Biochemist: A tryptophan sits among aromatic and aliphatic side chains on a mostly helical face of this Micrococcales metalloprotease, the site for our nanobody.

Target: MNESVSDVFAALVEQFHLGQTAEEAGWLIGEGLFTDQVEGTALRSLKAPGTAYNDDVLGRDPQPATMDGYVDTRDDNGGVHLNSGIPNHAFYLLAVQLGGYAWERAGRIWYDAITGSHVHTDTDFAGFAAATASAAESRYGKESEELKAVTAAWTEVGVLE

Starting nanobody: QVQLVESGGGLVQAGGSLRLSCAASGSTSDLFLMGWYRQAPGKERELVAAIFRKITITYYADSVKGRFTISRDNAKNTVYLQMNSLKPEDTAVYYCAALDFETNTTYWGQGTQVTVSS

Computed backbone of the complex, before any changes:
């Protein structure tokens, strides 16, 4: 989860700096780092994990967008950099569903979740999804559009249900 | 309202170090993010580094990664930018900024000049 949280908040800082709405943003991490010889635009994408690059030498962006593509490996500390695409994509879906500026509601929900007592270094995706739902309920209410959007985002990526 | 006061700028030789400070006063309880922007003559202002108030997540521009370190002292409502291995390209006016996420308001300091001689 730590890698995903870093990517999410890096995207929020960039969007705030550029004055972008969730719909206007590129949702890219490491944009512009590639040379002209590399076929790709970024290291990672929250909007479309697995599509940031596809190059004859570097290969294809391996990040999954959903649990269907979850990488179960001993490499990379159990695939923490690879599988971070799943919660990254969930945040993207939430932010676009809510609209406006991503930091106003989606970012606040994530911030409340990670600063709360329910998220620890060993929290799995299901545990983090529950923490974000609890944060959305606490801030916006049990019947809120925000809580429904959080639940829908995690369902879409296959973490919930 | 929030007031930001920068200090620590100056003239330094390439390879040297400076430490910038930014003290926040006023209604600081709603601040989420504090950071440093810089603007060189004839260029657009760019975000250099940022730090969240309640979590240990930092942001750095690629051009300063590994050389600059942002830190905070929440008891003093102060953020710091430790700038090491300074290059002439780092010459700019450095502005402290603070973001209130609740209102989407950005507060700015007056700026402090950093000049790195070759």
């Amino acid at each position: 989860m730590n890698e995903s949280v870093s990517d999410v908040f890096a995207a929020l800082v960039e969007q705030f700096h550029l004055g972008q709405t969730a719909e206007e943003a590129g949702w890219l991490i490491g944009e512009g780092l590639f040379t002209d010889q590399v076929e790709g635009t970024a290291l990672r994408s929250l909007k479309a994990p697995g599509t940031a690059y596809n190059d004859d030498v570097l290969g294809r962006d391996p990040q999954p967008a959903t649990m269907d593509g979850y990488v179960d490996t001993r490499d990379d500390n159990g695939g923490v950099h690879l599988n971070s695409g799943i919660p990254n994509h969930a945040f993207y879906l939430l932010a676009v569903q809510l609209g406006g500026y991503a930091w106003e509601r989606a970012g606040r929900i994530w911030y409340d979740a990670i600063t709360g007592s329910h998220v620890h270094t060993d929290t799995d995706f299901a545990g983090f999804a529950a923490a974000t739902a609890s944060a959305a309920e606490s801030r916006y209410g049990k019947e809120s559009e925000e809580l429904k959007a959080v639940t829908a985002a995690w369902t879409e990526v296959g973490v919930l249900e | 309202q929030v007031q930001l006061v920068e200090s620590g700028g100056g003239l330094v030789q390439a390879g040297g170090s400076l430490r910038l400070s930014c003290a926040a006063s006023g209604s600081t309880s709603d601040l989420f993010l504090m950071g440093w922007y810089r603007q060189a003559p004839g260029k657009e202002r760019e975000l250099v580094a940022a730090i969240f108030r309640k979590i240990t997540i930092t942001y750095y521009a690629d051009s300063v990664k590994g050389r600059f370190t942002i830190s905070r002292d929440n008891a003093k409502n102060t953020v710091y930018l430790q700038m090491n291995s300074l290059k002439p390209e780092d010459t700019a006016v450095y502005y402290c900024a603070a973001l209130d996420f609740e209102t989407n308001t950005t507060y700015w300091g007056q700026g402090t000049q950093v000049t790195v001689s070759s």

Structural biologist: All the structures and binding effects here are computed, and however believable, none is measured. Numbering runs sequentially along each chain. Mutated residues are the nanobody's, and the residues they touch are the target's.

Biochemist: Take Ile55Gln + Asn104His. In CDR2, Ile55 rests on Tyr111 and Ile114; in CDR3, Asn104 hydrogen-bonds to Trp103 and Glu104.

Structural biologist: Predicted binding is reduced, with no reliable pose. A polar amide may suit that greasy patch poorly, though histidine could also be responsible.

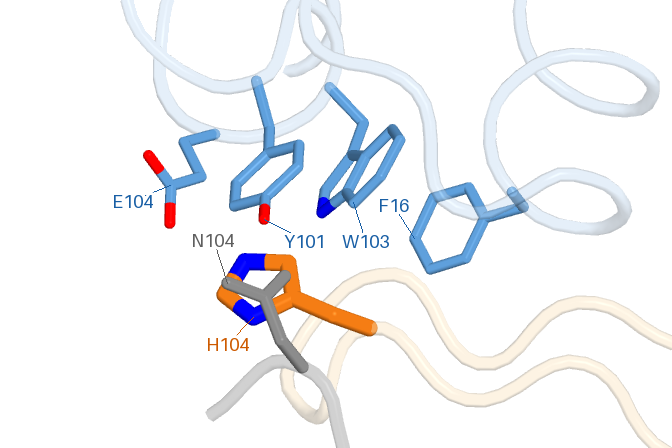
Asn104His near the target's Trp103 and Glu104, with the old side chain gray, the new one orange and target residues blue. Throughout, dashed lines are the polar contacts of just the one model drawn; the text follows the consensus of the predictions, so the two can differ.

Biochemist: What about Phe32Arg + Ile55Met? Phe32, in CDR1, shares Tyr111 with Ile55.

Structural biologist: The pair is predicted to be tolerated. Arg32 finds no lasting partner, while Met55 keeps isoleucine's contacts and adds Phe9, probably because it is hydrophobic and flexible.

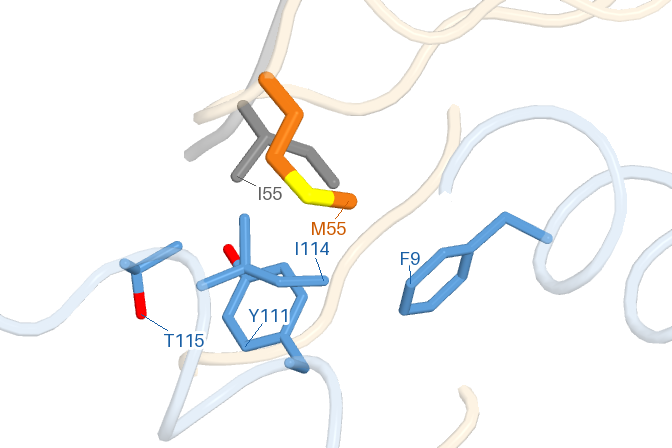
Ile55Met among the target's Phe9, Tyr111 and Ile114.

Biochemist: And Phe32Ile + Lys54Asp? Both original residues lean on Tyr111, Lys54 adding a backbone hydrogen bond.

Structural biologist: Predicted binding is essentially unchanged. Both replacements still touch Tyr111, and Asp54 adds a second hydrogen bond. Reversing the charge may matter little because the original bond uses backbone.

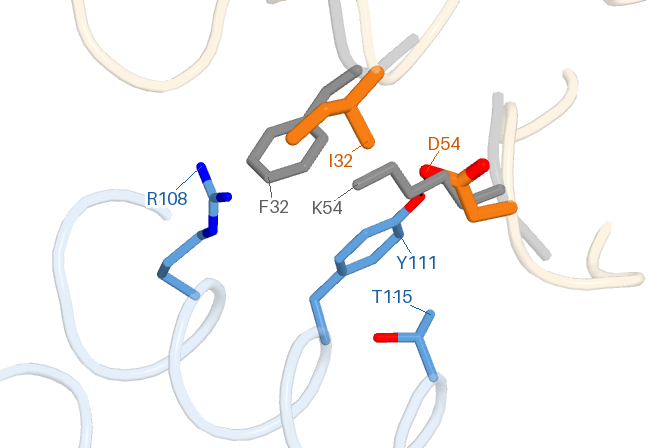
Phe32Ile + Lys54Asp around the target's Tyr111.

Biochemist: Leu33 in CDR1 and Tyr59 in CDR2 both touch Val13. How does Leu33Tyr + Tyr59Trp fare?

Structural biologist: It performs about equally in silico. Both keep Val13, with Tyr33 also reaching Phe16 and Trp59 reaching Ala10. There seems to be room for larger rings, but no reward.

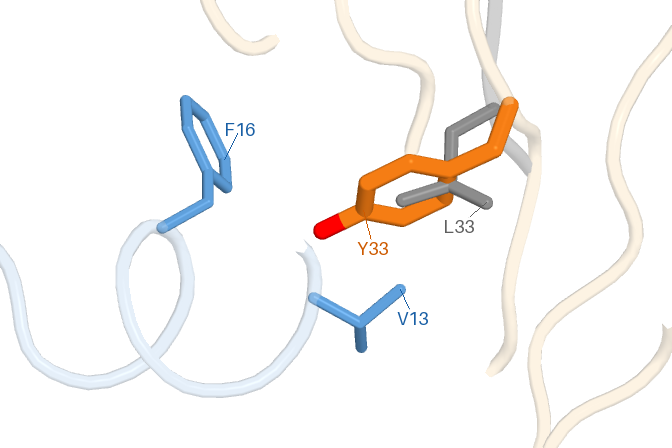
Leu33Tyr beside the target's Val13 and Phe16.

Biochemist: Leu33Asp + Ile57Val? Leu33 covers Val13, and Ile57 in CDR2 lies against Val5 and Phe9.

Structural biologist: This mutant is less likely to bind, by the model, and its placement is uncertain. A carboxylate beside Val13 could be costly, since it would shed water without gaining a partner.

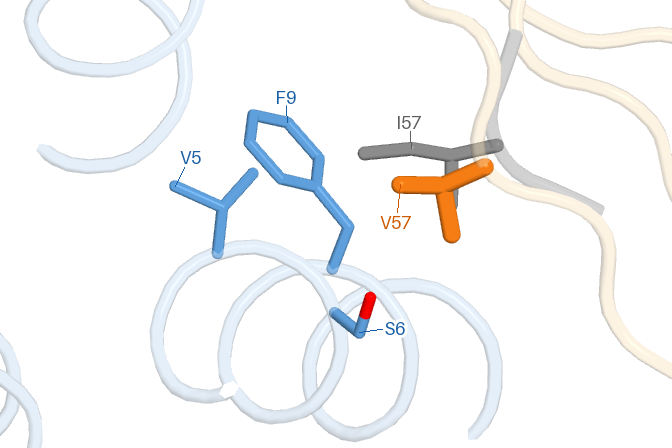
Ile57Val overlaid on the earlier design's pose, near the target's Val5, Ser6 and Phe9.

Biochemist: Consider Phe52Gln + Ile55Trp. In CDR2, Phe52 sits on Phe9 and Val13, and Ile55 on Tyr111 and Ile114.

Structural biologist: Predicted affinity is lower, and no convincing complex emerges. Glutamine gives up aromatic packing, and tryptophan may crowd its neighbors.

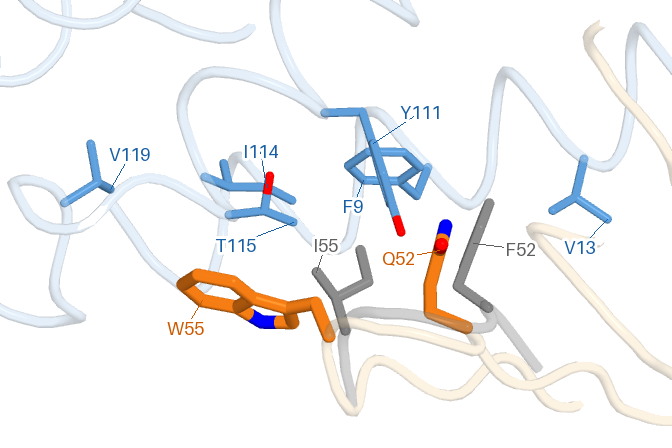
Phe52Gln + Ile55Trp near the target's Phe9, Val13, Tyr111 and Ile114.

Biochemist: Ile55Phe + Thr106Asn? That alters the same Ile55 contacts, plus the CDR3 threonine touching Phe16.

Structural biologist: It underperforms in silico, without a dependable pose. A rigid ring may fit position 55 badly, or Phe16 may miss threonine's methyl group.

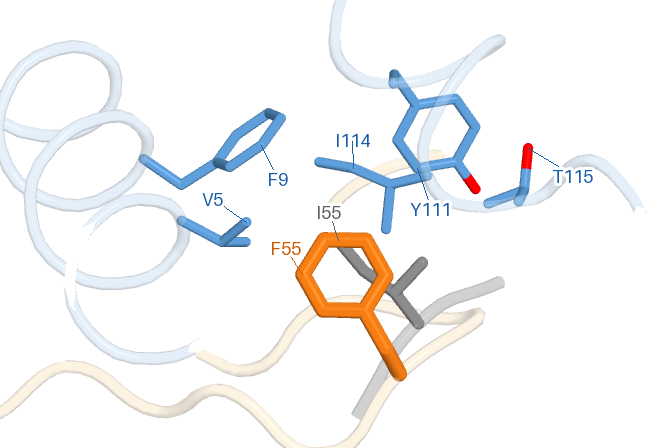
Ile55Phe near the target's Phe9, Tyr111 and Ile114.

Biochemist: Phe32Glu + Ile57Trp replaces the ring on Tyr111 and the isoleucine on Val5 and Phe9.

Structural biologist: That is predicted to be damaging, and the docking is unresolved. Position 32 has accepted very different side chains, so I suspect tryptophan's bulk, although the acid isn't cleared.

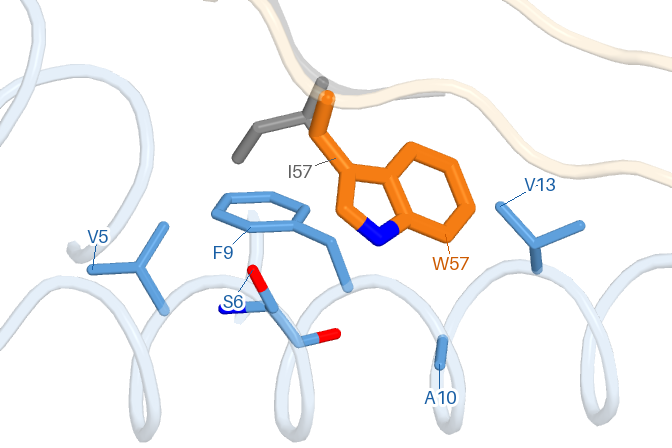
Ile57Trp near the target's Val5, Ser6 and Phe9.

Biochemist: What of Ile57Leu + Phe101Tyr? Ile57 meets Val5 and Phe9, while Phe101 in CDR3 lies against Trp103.

Structural biologist: Predicted binding is reduced, with no trustworthy pose to explain it. Leucine branches farther from the backbone than isoleucine, and tyrosine brings a hydroxyl to accommodate; either might disturb the fit.

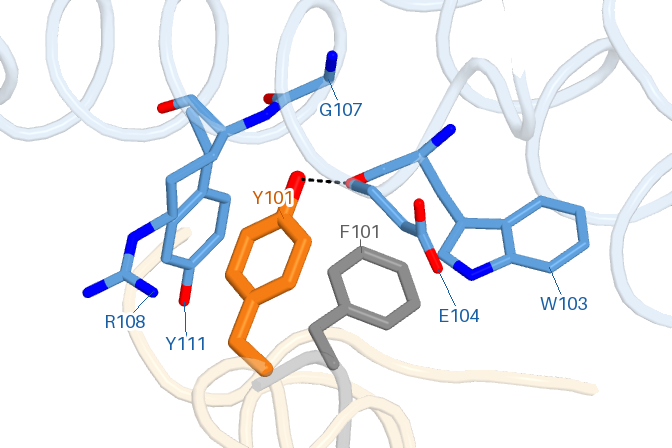
Phe101Tyr near the target's Trp103, Arg108 and Tyr111.

Biochemist: Tyr59Gly + Leu99Val? Tyr59 covers Val13, and Leu99 in CDR3 touches Phe16.

Structural biologist: By the model, it is less likely to bind and has no settled orientation. Shortening both side chains plausibly strips cover from the hydrophobic face.

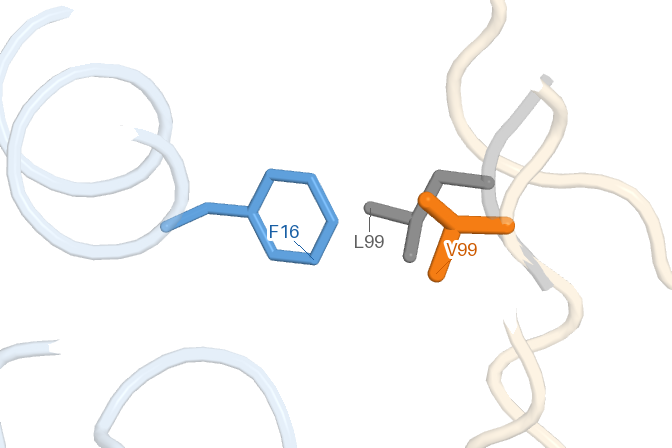
Leu99Val beside the target's Phe16.

Biochemist: Phe32Tyr + Phe101Ala changes the rings on Tyr111 and Trp103, respectively.

Structural biologist: Predicted affinity is about the same. Tyr32 keeps Tyr111 and hydrogen-bonds to Gly107's backbone. Ala101 touches Arg108 and bonds to it through its own backbone. These gains may offset the lost ring.

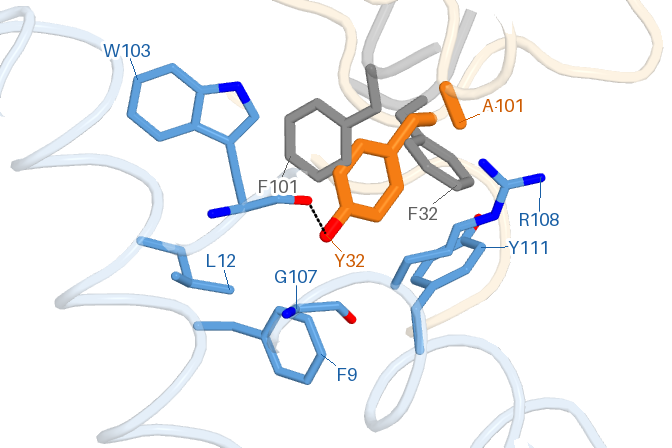
Phe32Tyr + Phe101Ala near the target's Trp103, Gly107, Arg108 and Tyr111.

Biochemist: Arg53Leu + Asn104Gly? Arg53 in CDR2 only grazes Tyr111, whereas Asn104 bonds to Trp103 and Glu104.

Structural biologist: Both together are predicted to be tolerated. Leu53 stays peripheral, and Gly104 merely brushes Phe16 and Trp103, suggesting that asparagine's hydrogen bonds are dispensable.

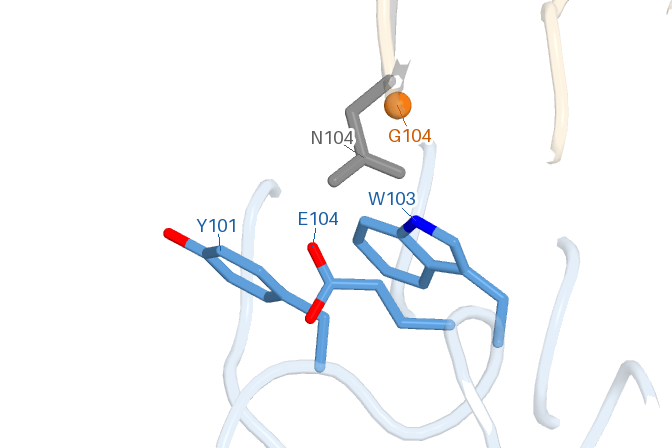
Asn104Gly near the target's Trp103 and Glu104.

Biochemist: Phe52Tyr + Leu99Met? Phe52 rests on Phe9 and Val13, and Leu99 on Phe16.

Structural biologist: Predicted binding is improved, so this replaces the starting design as the running best. Tyr52 retains its packing and hydrogen-bonds to Phe9's backbone, while Met99 stays on Phe16. The new bond may anchor the ring, but methionine's flexibility could also help.

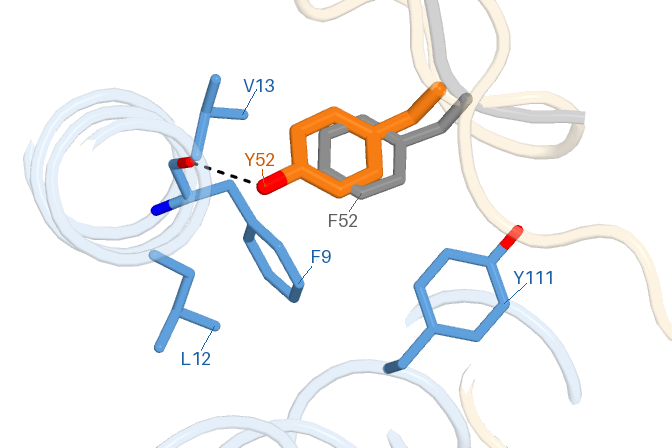
Phe52Tyr beside the target's Phe9 and Val13.

Biochemist: On that background, Phe101Ile + Asn104Leu? Phe101 contacts Trp103, and Asn104 now only skims Phe16, Trp103 and Glu104.

Structural biologist: It matches the running best in silico and isn't kept. Ile101 contacts Arg108 and Tyr111, while Leu104 lies against Trp103 and Glu104, apparently trading one set of contacts for another.

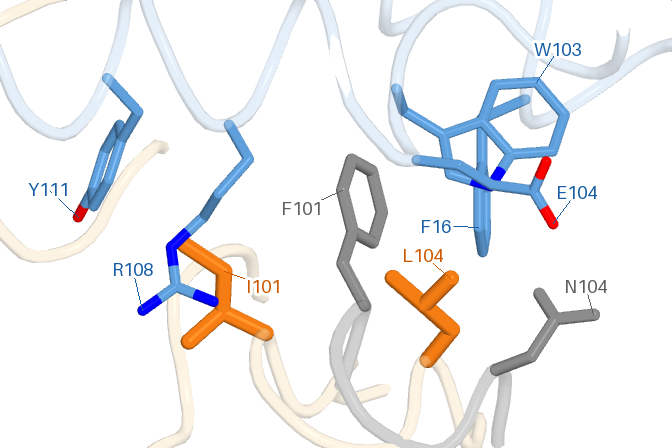
Phe101Ile + Asn104Leu near the target's Trp103, Glu104, Arg108 and Tyr111.

Biochemist: Leu33Ala + Ile57Val? Leu33 touches Val13, and Ile57 here meets Val5, Ser6 and Phe9.

Structural biologist: Predicted affinity is higher, making this the running best. Ala33 has no consistent contact, and Val57 keeps Ser6 and Phe9. In the framework, Tyr37 bonds to the target's His17, and Asp62 reaches the target's Leu33. Smaller side chains may let the nanobody settle differently. Valine's presence here also points to aspartate as the problem in Leu33Asp + Ile57Val, though the backgrounds differ.

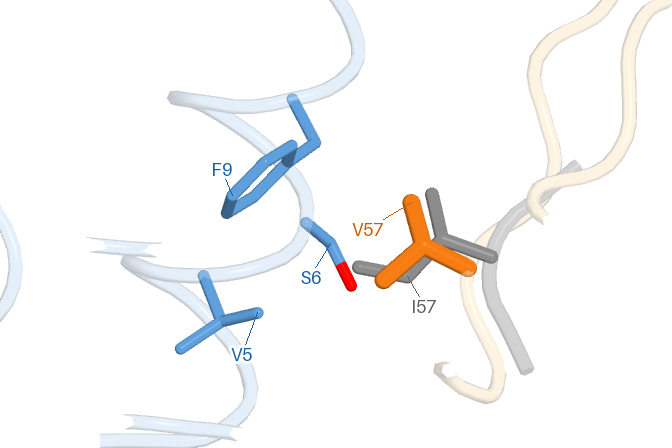
Ile57Val beside the target's Val5, Ser6 and Phe9.

Biochemist: Ala33Val + Asn104Ser? Ala33 holds nothing steadily, and Asn104 again bonds to Trp103 and Glu104.

Structural biologist: It far outperforms the running best in silico and takes its place. Val33 only brushes Val13, and Ser104 keeps the Trp103 bond, which hardly explains the gain. Elsewhere, the nanobody's Asp30 forms a salt bridge with Arg108 and joins its neighbor Leu31 on Tyr111, while its Phe32 loses both those partners and its Lys54 loses the backbone bond. A rearranged CDR1 may be the reason, but neither mutation can be credited alone.

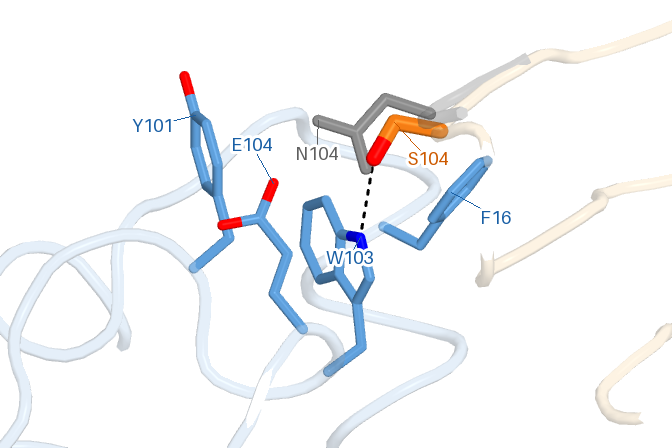
Asn104Ser near the target's Trp103 and Glu104.

Biochemist: Which design is best overall?

Structural biologist: That one, carrying Leu33Val + Phe52Tyr + Ile57Val + Leu99Met + Asn104Ser. Its predicted binding is greatly improved over the start, with moderate confidence in the interface.

Final nanobody: QVQLVESGGGLVQAGGSLRLSCAASGSTSDLFVMGWYRQAPGKERELVAAIYRKITVTYYADSVKGRFTISRDNAKNTVYLQMNSLKPEDTAVYYCAAMDFETSTTYWGQGTQVTVSS

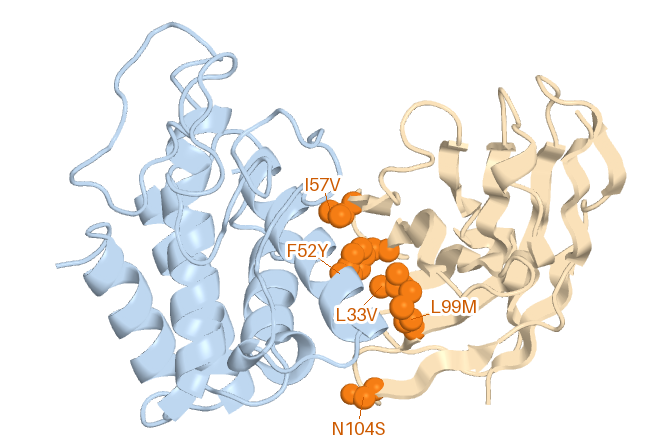
The final complex, with the target pale blue, the nanobody pale orange and side chains differing from the start as orange spheres.

Biochemist: So what does this target want?

Structural biologist: The predictions favor well-fitted hydrophobic cover for its Phe9, Val13, Phe16 and Tyr111. On the nanobody, that means tyrosine at 52, an aromatic at 59, isoleucine or methionine at 55, methionine at 99 and compact valines at 33 and 57. Phe101 contributes but seems replaceable. Around this core, the nanobody's Asp30 and Glu102 pair with the target's Arg108, its Ser104 bonds to Trp103, and its Tyr37 to His17.

Since mutations come in pairs, the warnings are tentative: avoid acid at 33, glutamine at 52 or 55, large rings at 55 or 57, and trimming 59 and 99 together.